# Mutating a minibinder against a bacterial enoyl-CoA hydratase-related protein

The starting design, a 63-residue minibinder, sat with its fourth β-strand paired against a strand of its target, a bacterial enoyl-CoA hydratase-related protein. All structures and outcomes described here were computed, and none was measured.

Target sequence: MRPNATPCRSGTGSGIRLGFPPPFGGTQRLPRHIGRKRANEMILTGEAISAEEALLIGLINHVVPANDLLPACLRMADLIAANSAVAVTASLRAVTRGLNVSIDEGLAIEAAQFMIAAASPDAKEGTAAFVEKRQPVFCDR

Starting binder sequence: MKKVAKVKYENGINLALELAEDDGRVTLFAYDIDDDIIFAVTAPASDVDIYEDEDGDIYVRER

Predicted complex (target, then binder):
């Protein structure tokens, strides 16, 4: 599968200025990230937005100095990876797939993903650690 | 646009970092195994060097 969640990379406006709509899911993913009005403005004008505006509208998570770019990304990745892999996978699937349907259907997807994670040994460990006021030790299963 | 690195963890979590350049900015995107974006971080491009290896992977290094 291709990474296609970066419509801001086409800040050159190449699609619309060539007489084409955005390809590769741009008309669907961008408005789901930032809302219809802001997405329409970017898509229909083809204009780039600044890093600060991208941060403000939620297209990106952080703006950092260049020497911090890779370290900041690795720190975020390490924080994610410190959690149970089962829980991380279930959460990502619930968010991603749930946002592709109505909210009622999305909540059903969330419930299914929750049940998958809840049946795991990591969920038992996490619950026990919380009650016992200690740090959990996950086995990622 | 090219992946900067793959980050693999013992627990099976696998993230792909991908670099995008535009308008004097460099953005690293993190994607999961289903190629859905997890997070994105942006910096000024003037402060980094960009390299491409023979496999087409792109690397970022501070100047």
């Amino acid at each position: 599968m291709r990474p296609n969640a970066t419509p801001c990379r086409s800040g050159t406006g190449s699609g619309i200025r060539l007489g084409f709509p955005p390809p590769f899911g741009g008309t669907q993913r961008l408005p789901r990230h930032i809302g219809r009005k802001r997405a329409n403005e970017m898509i229909l004008t083809g204009e780039a937005i600044s890093a600060e505006e991208a941060l403000l509208i939620g297209l990106i998570n952080h703006v950092v100095p260049a020497n911090d770019l890779l370290p900041a990304c690795l720190r975020m990745a390490d924080l994610i990876a410190a959690n149970s892999a089962v829980a991380v996978t279930a959460s990502l699937r619930a968010v991603t797939r749930g946002l592709n349907v109505s909210i009622d259907e999305g909540l059903a997807i969330e419930a299914a993903q929750f049940m998958i994670a809840a049946a795991s040994p990591d969920a038992k460990e996490g619950t026990a650690a919380f009650v016992e006021k200690r740090q959990p030790v996950f086995c990622d299963r | 646009m090219k992946k900067v690195a793959k980050v693999k963890y013992e627990n099976g979590i696998n993230l792909a970092l991908e670099l995008a350049e535009d308008d004097g900015r460099v953005t690293l995107f993190a994607y999961d195994i289903d190629d859905d974006i997890i997070f994105a971080v942006t910096a000024p491009a003037s402060d980094v060097d960009i390299y491409e290896d023979e496999d087409g992977d792109i690397y970022v290094r501070e100047r």

Binder Ala40 and Thr42 made backbone hydrogen bonds with target Asn61, His62 and Val64. Beside this pairing, binder Leu28, Phe39, Val41 and Ala43 covered a hydrophobic helix face running from target Leu69 to Ile80. Binder Tyr9, Asn11 and Ile13 gathered around target Ala81, while binder Arg25 reached the backbone of target Ile49.

Each step mutated the parent, meaning the best binder so far.

## Step 1: D32E+F39M

D32E+F39M was predicted to destabilize the complex. Binder Asp32, in a loop, had touched target Leu92, and binder Phe39 had covered target Cys73, Met76 and Ile80. The mutant could not be placed reliably. Flexible methionine may have filled that patch less well than a ring, but neither mutation was tried alone.

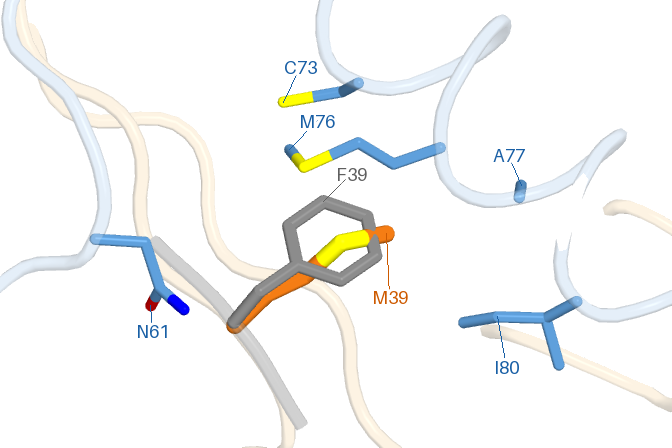
F39M, with the old side chain gray, the new one orange, and target residues including Cys73, Met76 and Ile80 blue. Only one of the repeated predictions is pictured each time, with dashes for its possible hydrogen bonds; a bond that most other predictions lack is treated as absent in the text.

## Step 2: I13L+A43Y

The I13L+A43Y mutant was predicted to bind worse. In the parent, Ile13 on strand 2 rested against target Ala81, Ala85 and Val88, and Ala43 against target Leu69. No dependable structure emerged. Tyrosine may have crowded the strand pairing, although leucine's different branching could also have mattered.

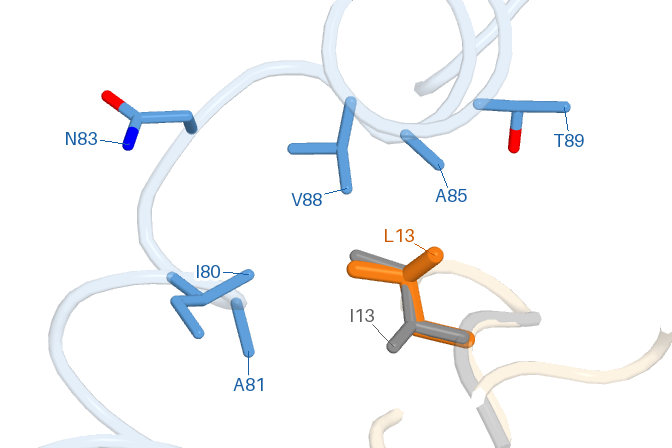
I13L near target Ala81, Ala85 and Val88.

## Step 3: A43I

On its own, A43I was predicted to destabilize the complex. The binder's position became uncertain, leaving no new contacts to interpret. Together with step 2, this suggested that the space against target Leu69 suited a methyl group better than a bulky side chain, even a hydrophobic one.

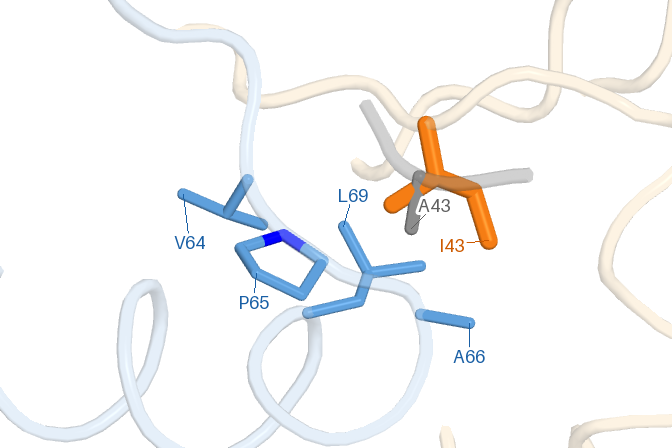
A43I near target Val64, Ala66 and Leu69.

## Step 4: D36N+T42P

Worse binding was predicted for D36N+T42P. Binder Asp36 had touched target Thr96 from a loop, and binder Thr42 had paired with target His62 and Val64. The mutant had no trustworthy placement. Proline lacks the backbone NH used in strand pairing, making it the likelier cause, though it was not isolated.

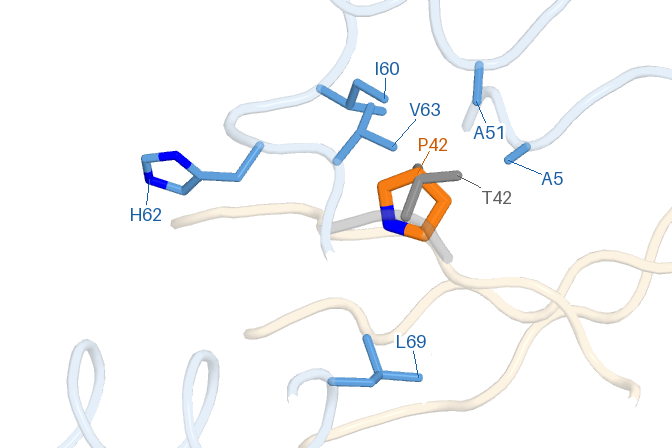
T42P near target Ile60, His62 and Val63.

## Step 5: D22E

D22E was predicted to stabilize the complex, and the mutant became the parent. On binder strand 2, Asp22 had only grazed target Cys8 and Arg9, and the longer glutamate held no lasting contact. Elsewhere, binder Thr42 gained packing against target Ala51, while binder Glu62 lost its packing against target Asn67. These small shifts did not explain the gain.

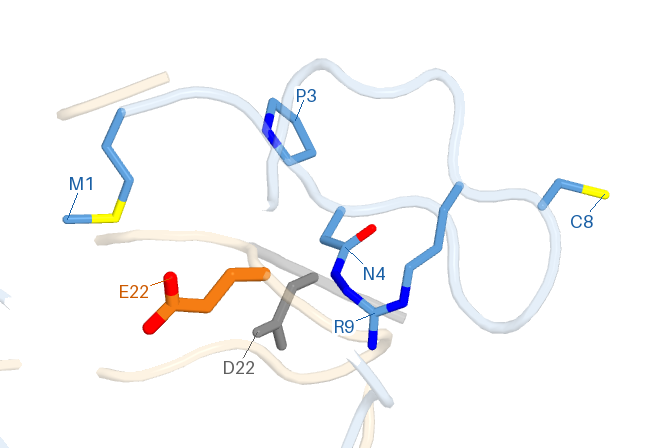
D22E near target Cys8 and Arg9.

## Step 6: A16E+T42A

With A16E+T42A, the design was predicted to bind better, and both mutations were carried forward. Binder Ala16 on strand 2 had lacked a steady partner, whereas glutamate formed a salt bridge with target Arg2. Binder Ala42 gave up threonine's packing against target Ala51 and Ile60 but kept the backbone pairing, which needs no side-chain atoms. Binder Tyr9 also gained a hydrogen bond to the backbone of target Ala77. Either mutation could have supplied the benefit.

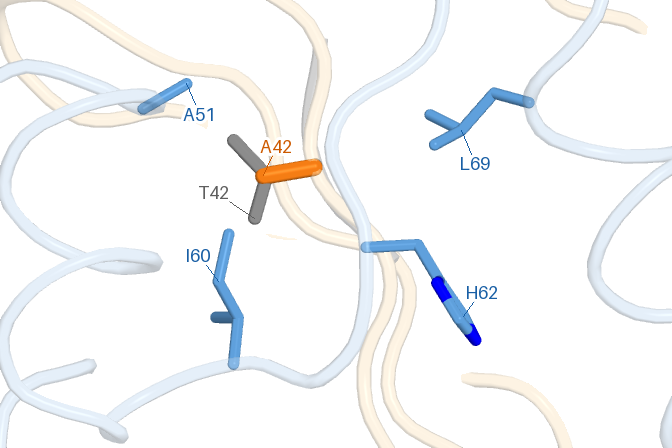
T42A near target Ala51, Ile60 and His62.

## Step 7: L28Q+F29D

L28Q+F29D, on strand 3, was predicted to destabilize the complex severely. Binder Leu28 had covered target Leu69, Leu70 and Cys73, and glutamine kept only the last. Binder Phe29 had leaned on target Arg9, whereas aspartate merely brushed target Thr6. Losing hydrophobic coverage was probably costly, though the two mutations' shares remained unknown.

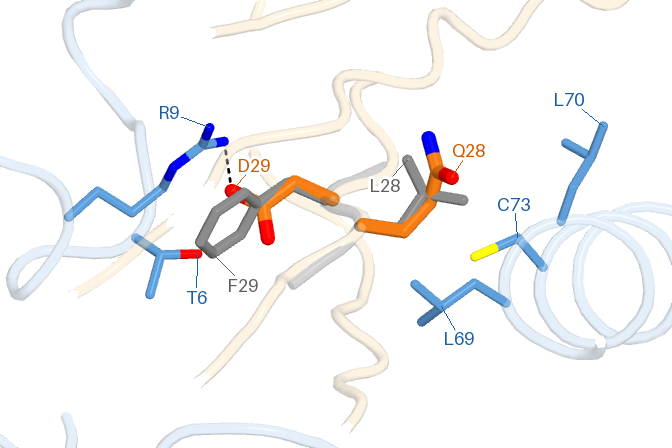
L28Q+F29D near target Arg9, Leu69, Leu70 and Cys73.

## Step 8: E18Q+F39I

The E18Q+F39I design was predicted to bind worse than its parent. Neutralizing binder Glu18 on strand 2 removed salt bridges to target Arg2 and Arg9. Binder Ile39 retained phenylalanine's partners and added target Ala77, so touching more residues there did not ensure a better design. The lost charge, the lost ring or both may have been responsible.

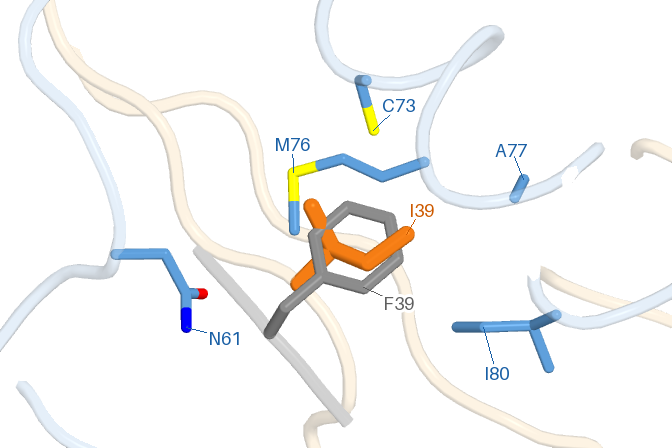
F39I near target Cys73, Met76, Ala77 and Ile80.

## Step 9: L17I

L17I was predicted to stabilize the complex and was kept. From binder strand 2, leucine had scarcely reached target Leu70, Cys73 and Leu74, whereas isoleucine settled against the first two. Branching nearer the backbone apparently fitted this helix face better, even though binder Val7 and Val41 lost some packing.

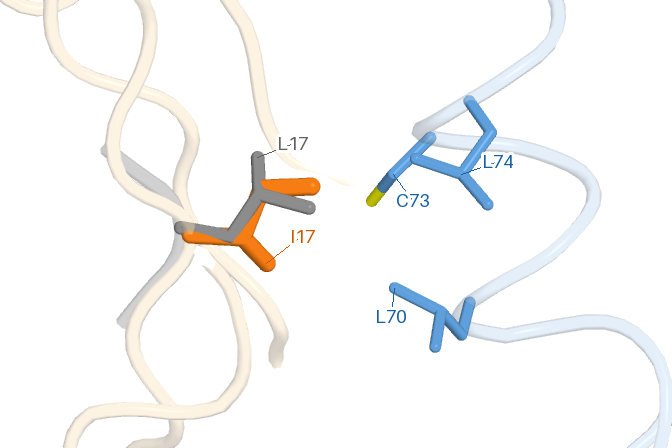
L17I near target Leu70, Cys73 and Leu74.

## Step 10: E62P

For E62P, on strand 6, the prediction was worse binding. Binder Glu62 had hydrogen-bonded to target Asn67 through both backbone and side chain. Proline lay against target Ala66 and Asn67 but made neither bond, which plausibly accounted for the decline.

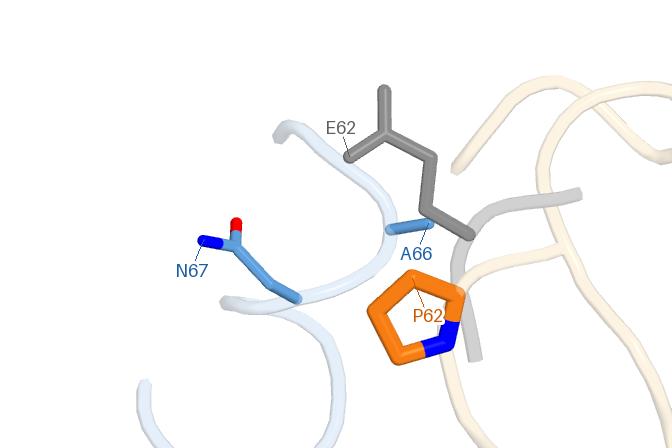
E62P near target Ala66 and Asn67.

## Step 11: E22H+E62D

Together, E22H+E62D were predicted to destabilize the complex. In this parent, Glu22 hydrogen-bonded to the backbone of target Ser10, and histidine traded that for contact with target Cys8. Binder Asp62 kept the backbone bond to target Asn67 but lost the side-chain bond, perhaps through shorter reach. Either loss could have mattered.

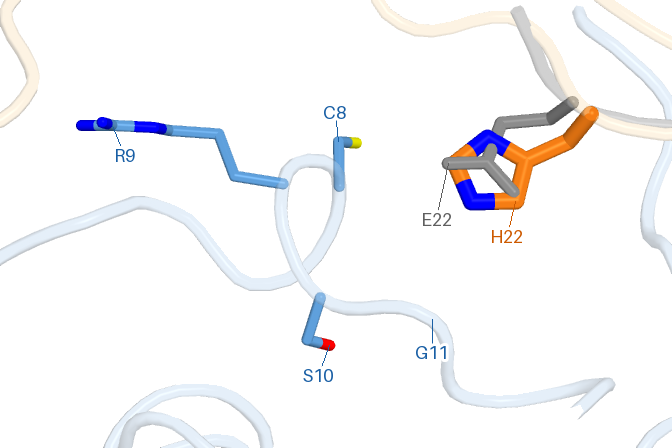
E22H near target Cys8 and Ser10.

## Step 12: Y9D

The Y9D mutant was predicted to bind far worse. On binder strand 1, tyrosine had spread across target Ala77, Asp78 and Ala81 and hydrogen-bonded to Asp78. Aspartate hardly reached Ala81, and nearby binder Asn11 lost its contacts too. Besides removing the ring, the mutation probably introduced repulsion with target Asp78.

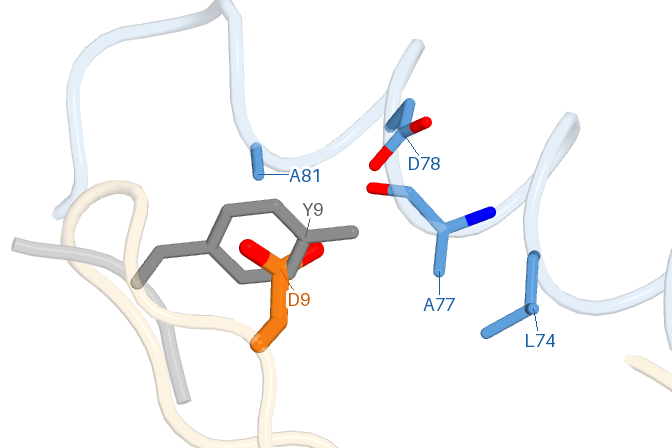
Y9D near target Ala77, Asp78 and Ala81.

## Step 13: A5V

A5V, on strand 1, was predicted to destabilize the complex. Binder Ala5 had skimmed target Leu70, yet the larger valine found no steady contact. Binder Ile17 lost target Leu70, and binder Glu18 lost its salt bridge to target Arg2, suggesting an indirect disturbance of the sheet's fit.

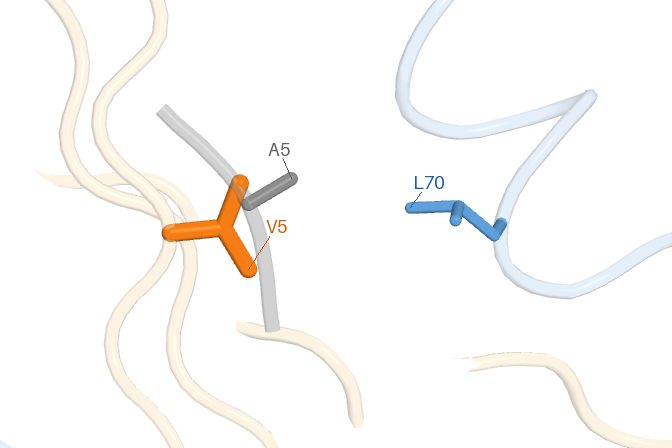
A5V near target Leu70.

## Step 14: A42I

Far worse binding was predicted for A42I. Binder Ala42 had paired with target His62 and Val64, and the mutant could not be positioned with confidence. Threonine, also β-branched, had been accommodated here, so isoleucine's greater bulk was a likelier problem than branching alone.

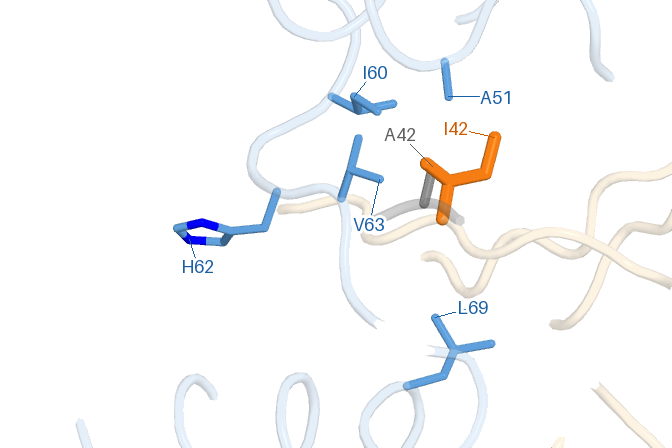
A42I near target Ala51, Ile60 and His62.

## Step 15: I37V

I37V left predicted binding essentially unchanged, and the parent was retained. Binder Ile37, in a loop, had only grazed target Ala5 and Pro7, and valine made no persistent contact. The deleted carbon apparently contributed little.

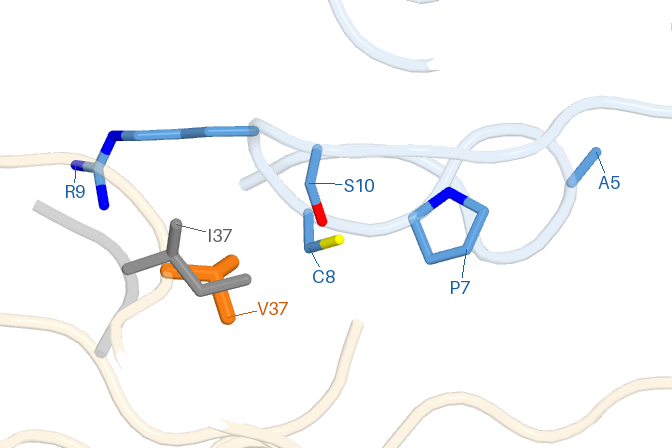
I37V near target Ala5 and Pro7.

## Step 16: Y31F+D35R

Y31F+D35R was predicted to stabilize the complex and gave the new parent. Binder Tyr31 on strand 3 and Asp35 in the following loop had both touched target Arg2, the aspartate through a salt bridge. Neither replacement held a steady contact, and binder Glu16 and Glu18 also lost their bridges to that arginine. These losses did not explain the gain, but they suggested that target Arg2 was a dispensable partner.

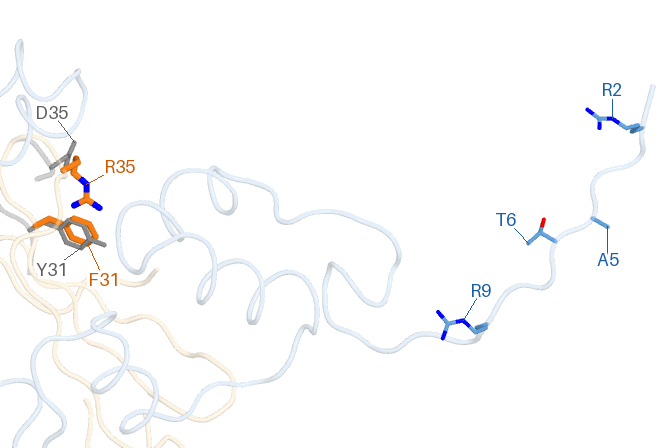
Y31F+D35R near target Arg2, Thr6 and Arg9.

## Step 17: R25Y

R25Y, on strand 3, was predicted to destabilize the complex greatly. Binder Arg25 had hydrogen-bonded to the backbone of target Ile49 and lain along Ser50, Ala51 and Ala54. Tyrosine instead touched target Ala51 and hydrogen-bonded to Glu52. The binder shifted, and its Ile17 left target Leu70 and Cys73. Arginine's long reach to a backbone carbonyl may have helped orient the whole sheet.

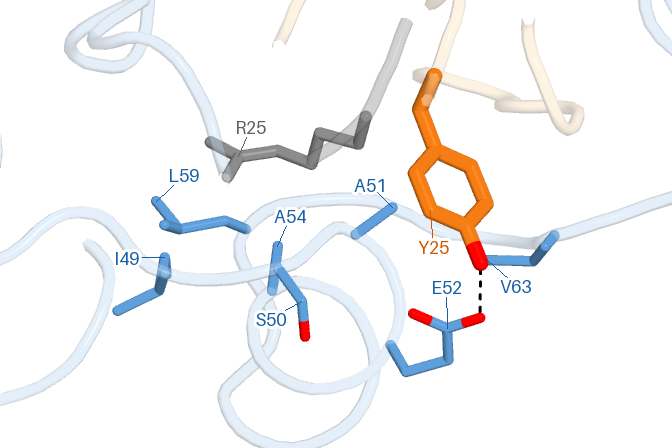
R25Y near target Ile49, Ala51 and Glu52.

## The final design

The best design came from step 16 and carried A16E+L17I+D22E+Y31F+D35R+T42A. It was predicted to bind far better than the start, with a confidently modelled interface.

Final binder sequence: MKKVAKVKYENGINLEIELAEEDGRVTLFAFDIDRDIIFAVAAPASDVDIYEDEDGDIYVRER

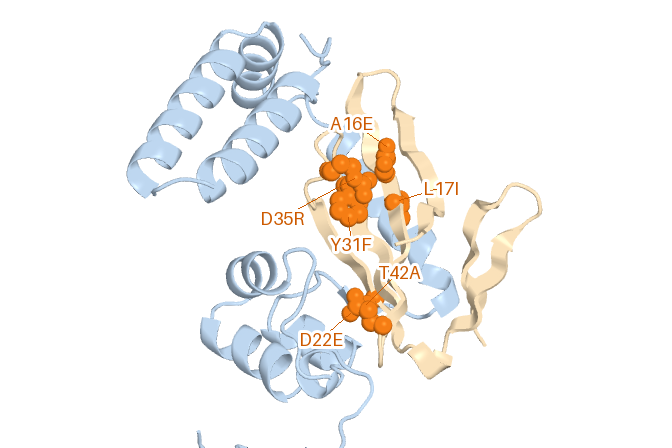
The final complex, with the target pale blue, the binder pale orange and side chains that differ from the start as orange spheres.

## What this target wants from a binder

The predictions favored an edge strand whose positions 40 and 42 paired with target Asn61, His62 and Val64, with small side chains at binder positions 42 and 43. Beside it, they favored hydrophobic coverage of the target helix by binder Ile17, Leu28 and Phe39, although the last two were changed only in double mutants.

Around that core, the preferred binder residues combined packing with hydrogen bonds: Tyr9 at target Asp78, Arg25 at the backbone of target Ile49, and Glu62 at target Asn67. Salt bridges to target Arg2 appeared optional.

In the binder, the predictions argued against bulk at positions 42 and 43, proline where the backbone donated a hydrogen bond, polar replacements at 28 and 29 together, aspartate at 9 and tyrosine at 25.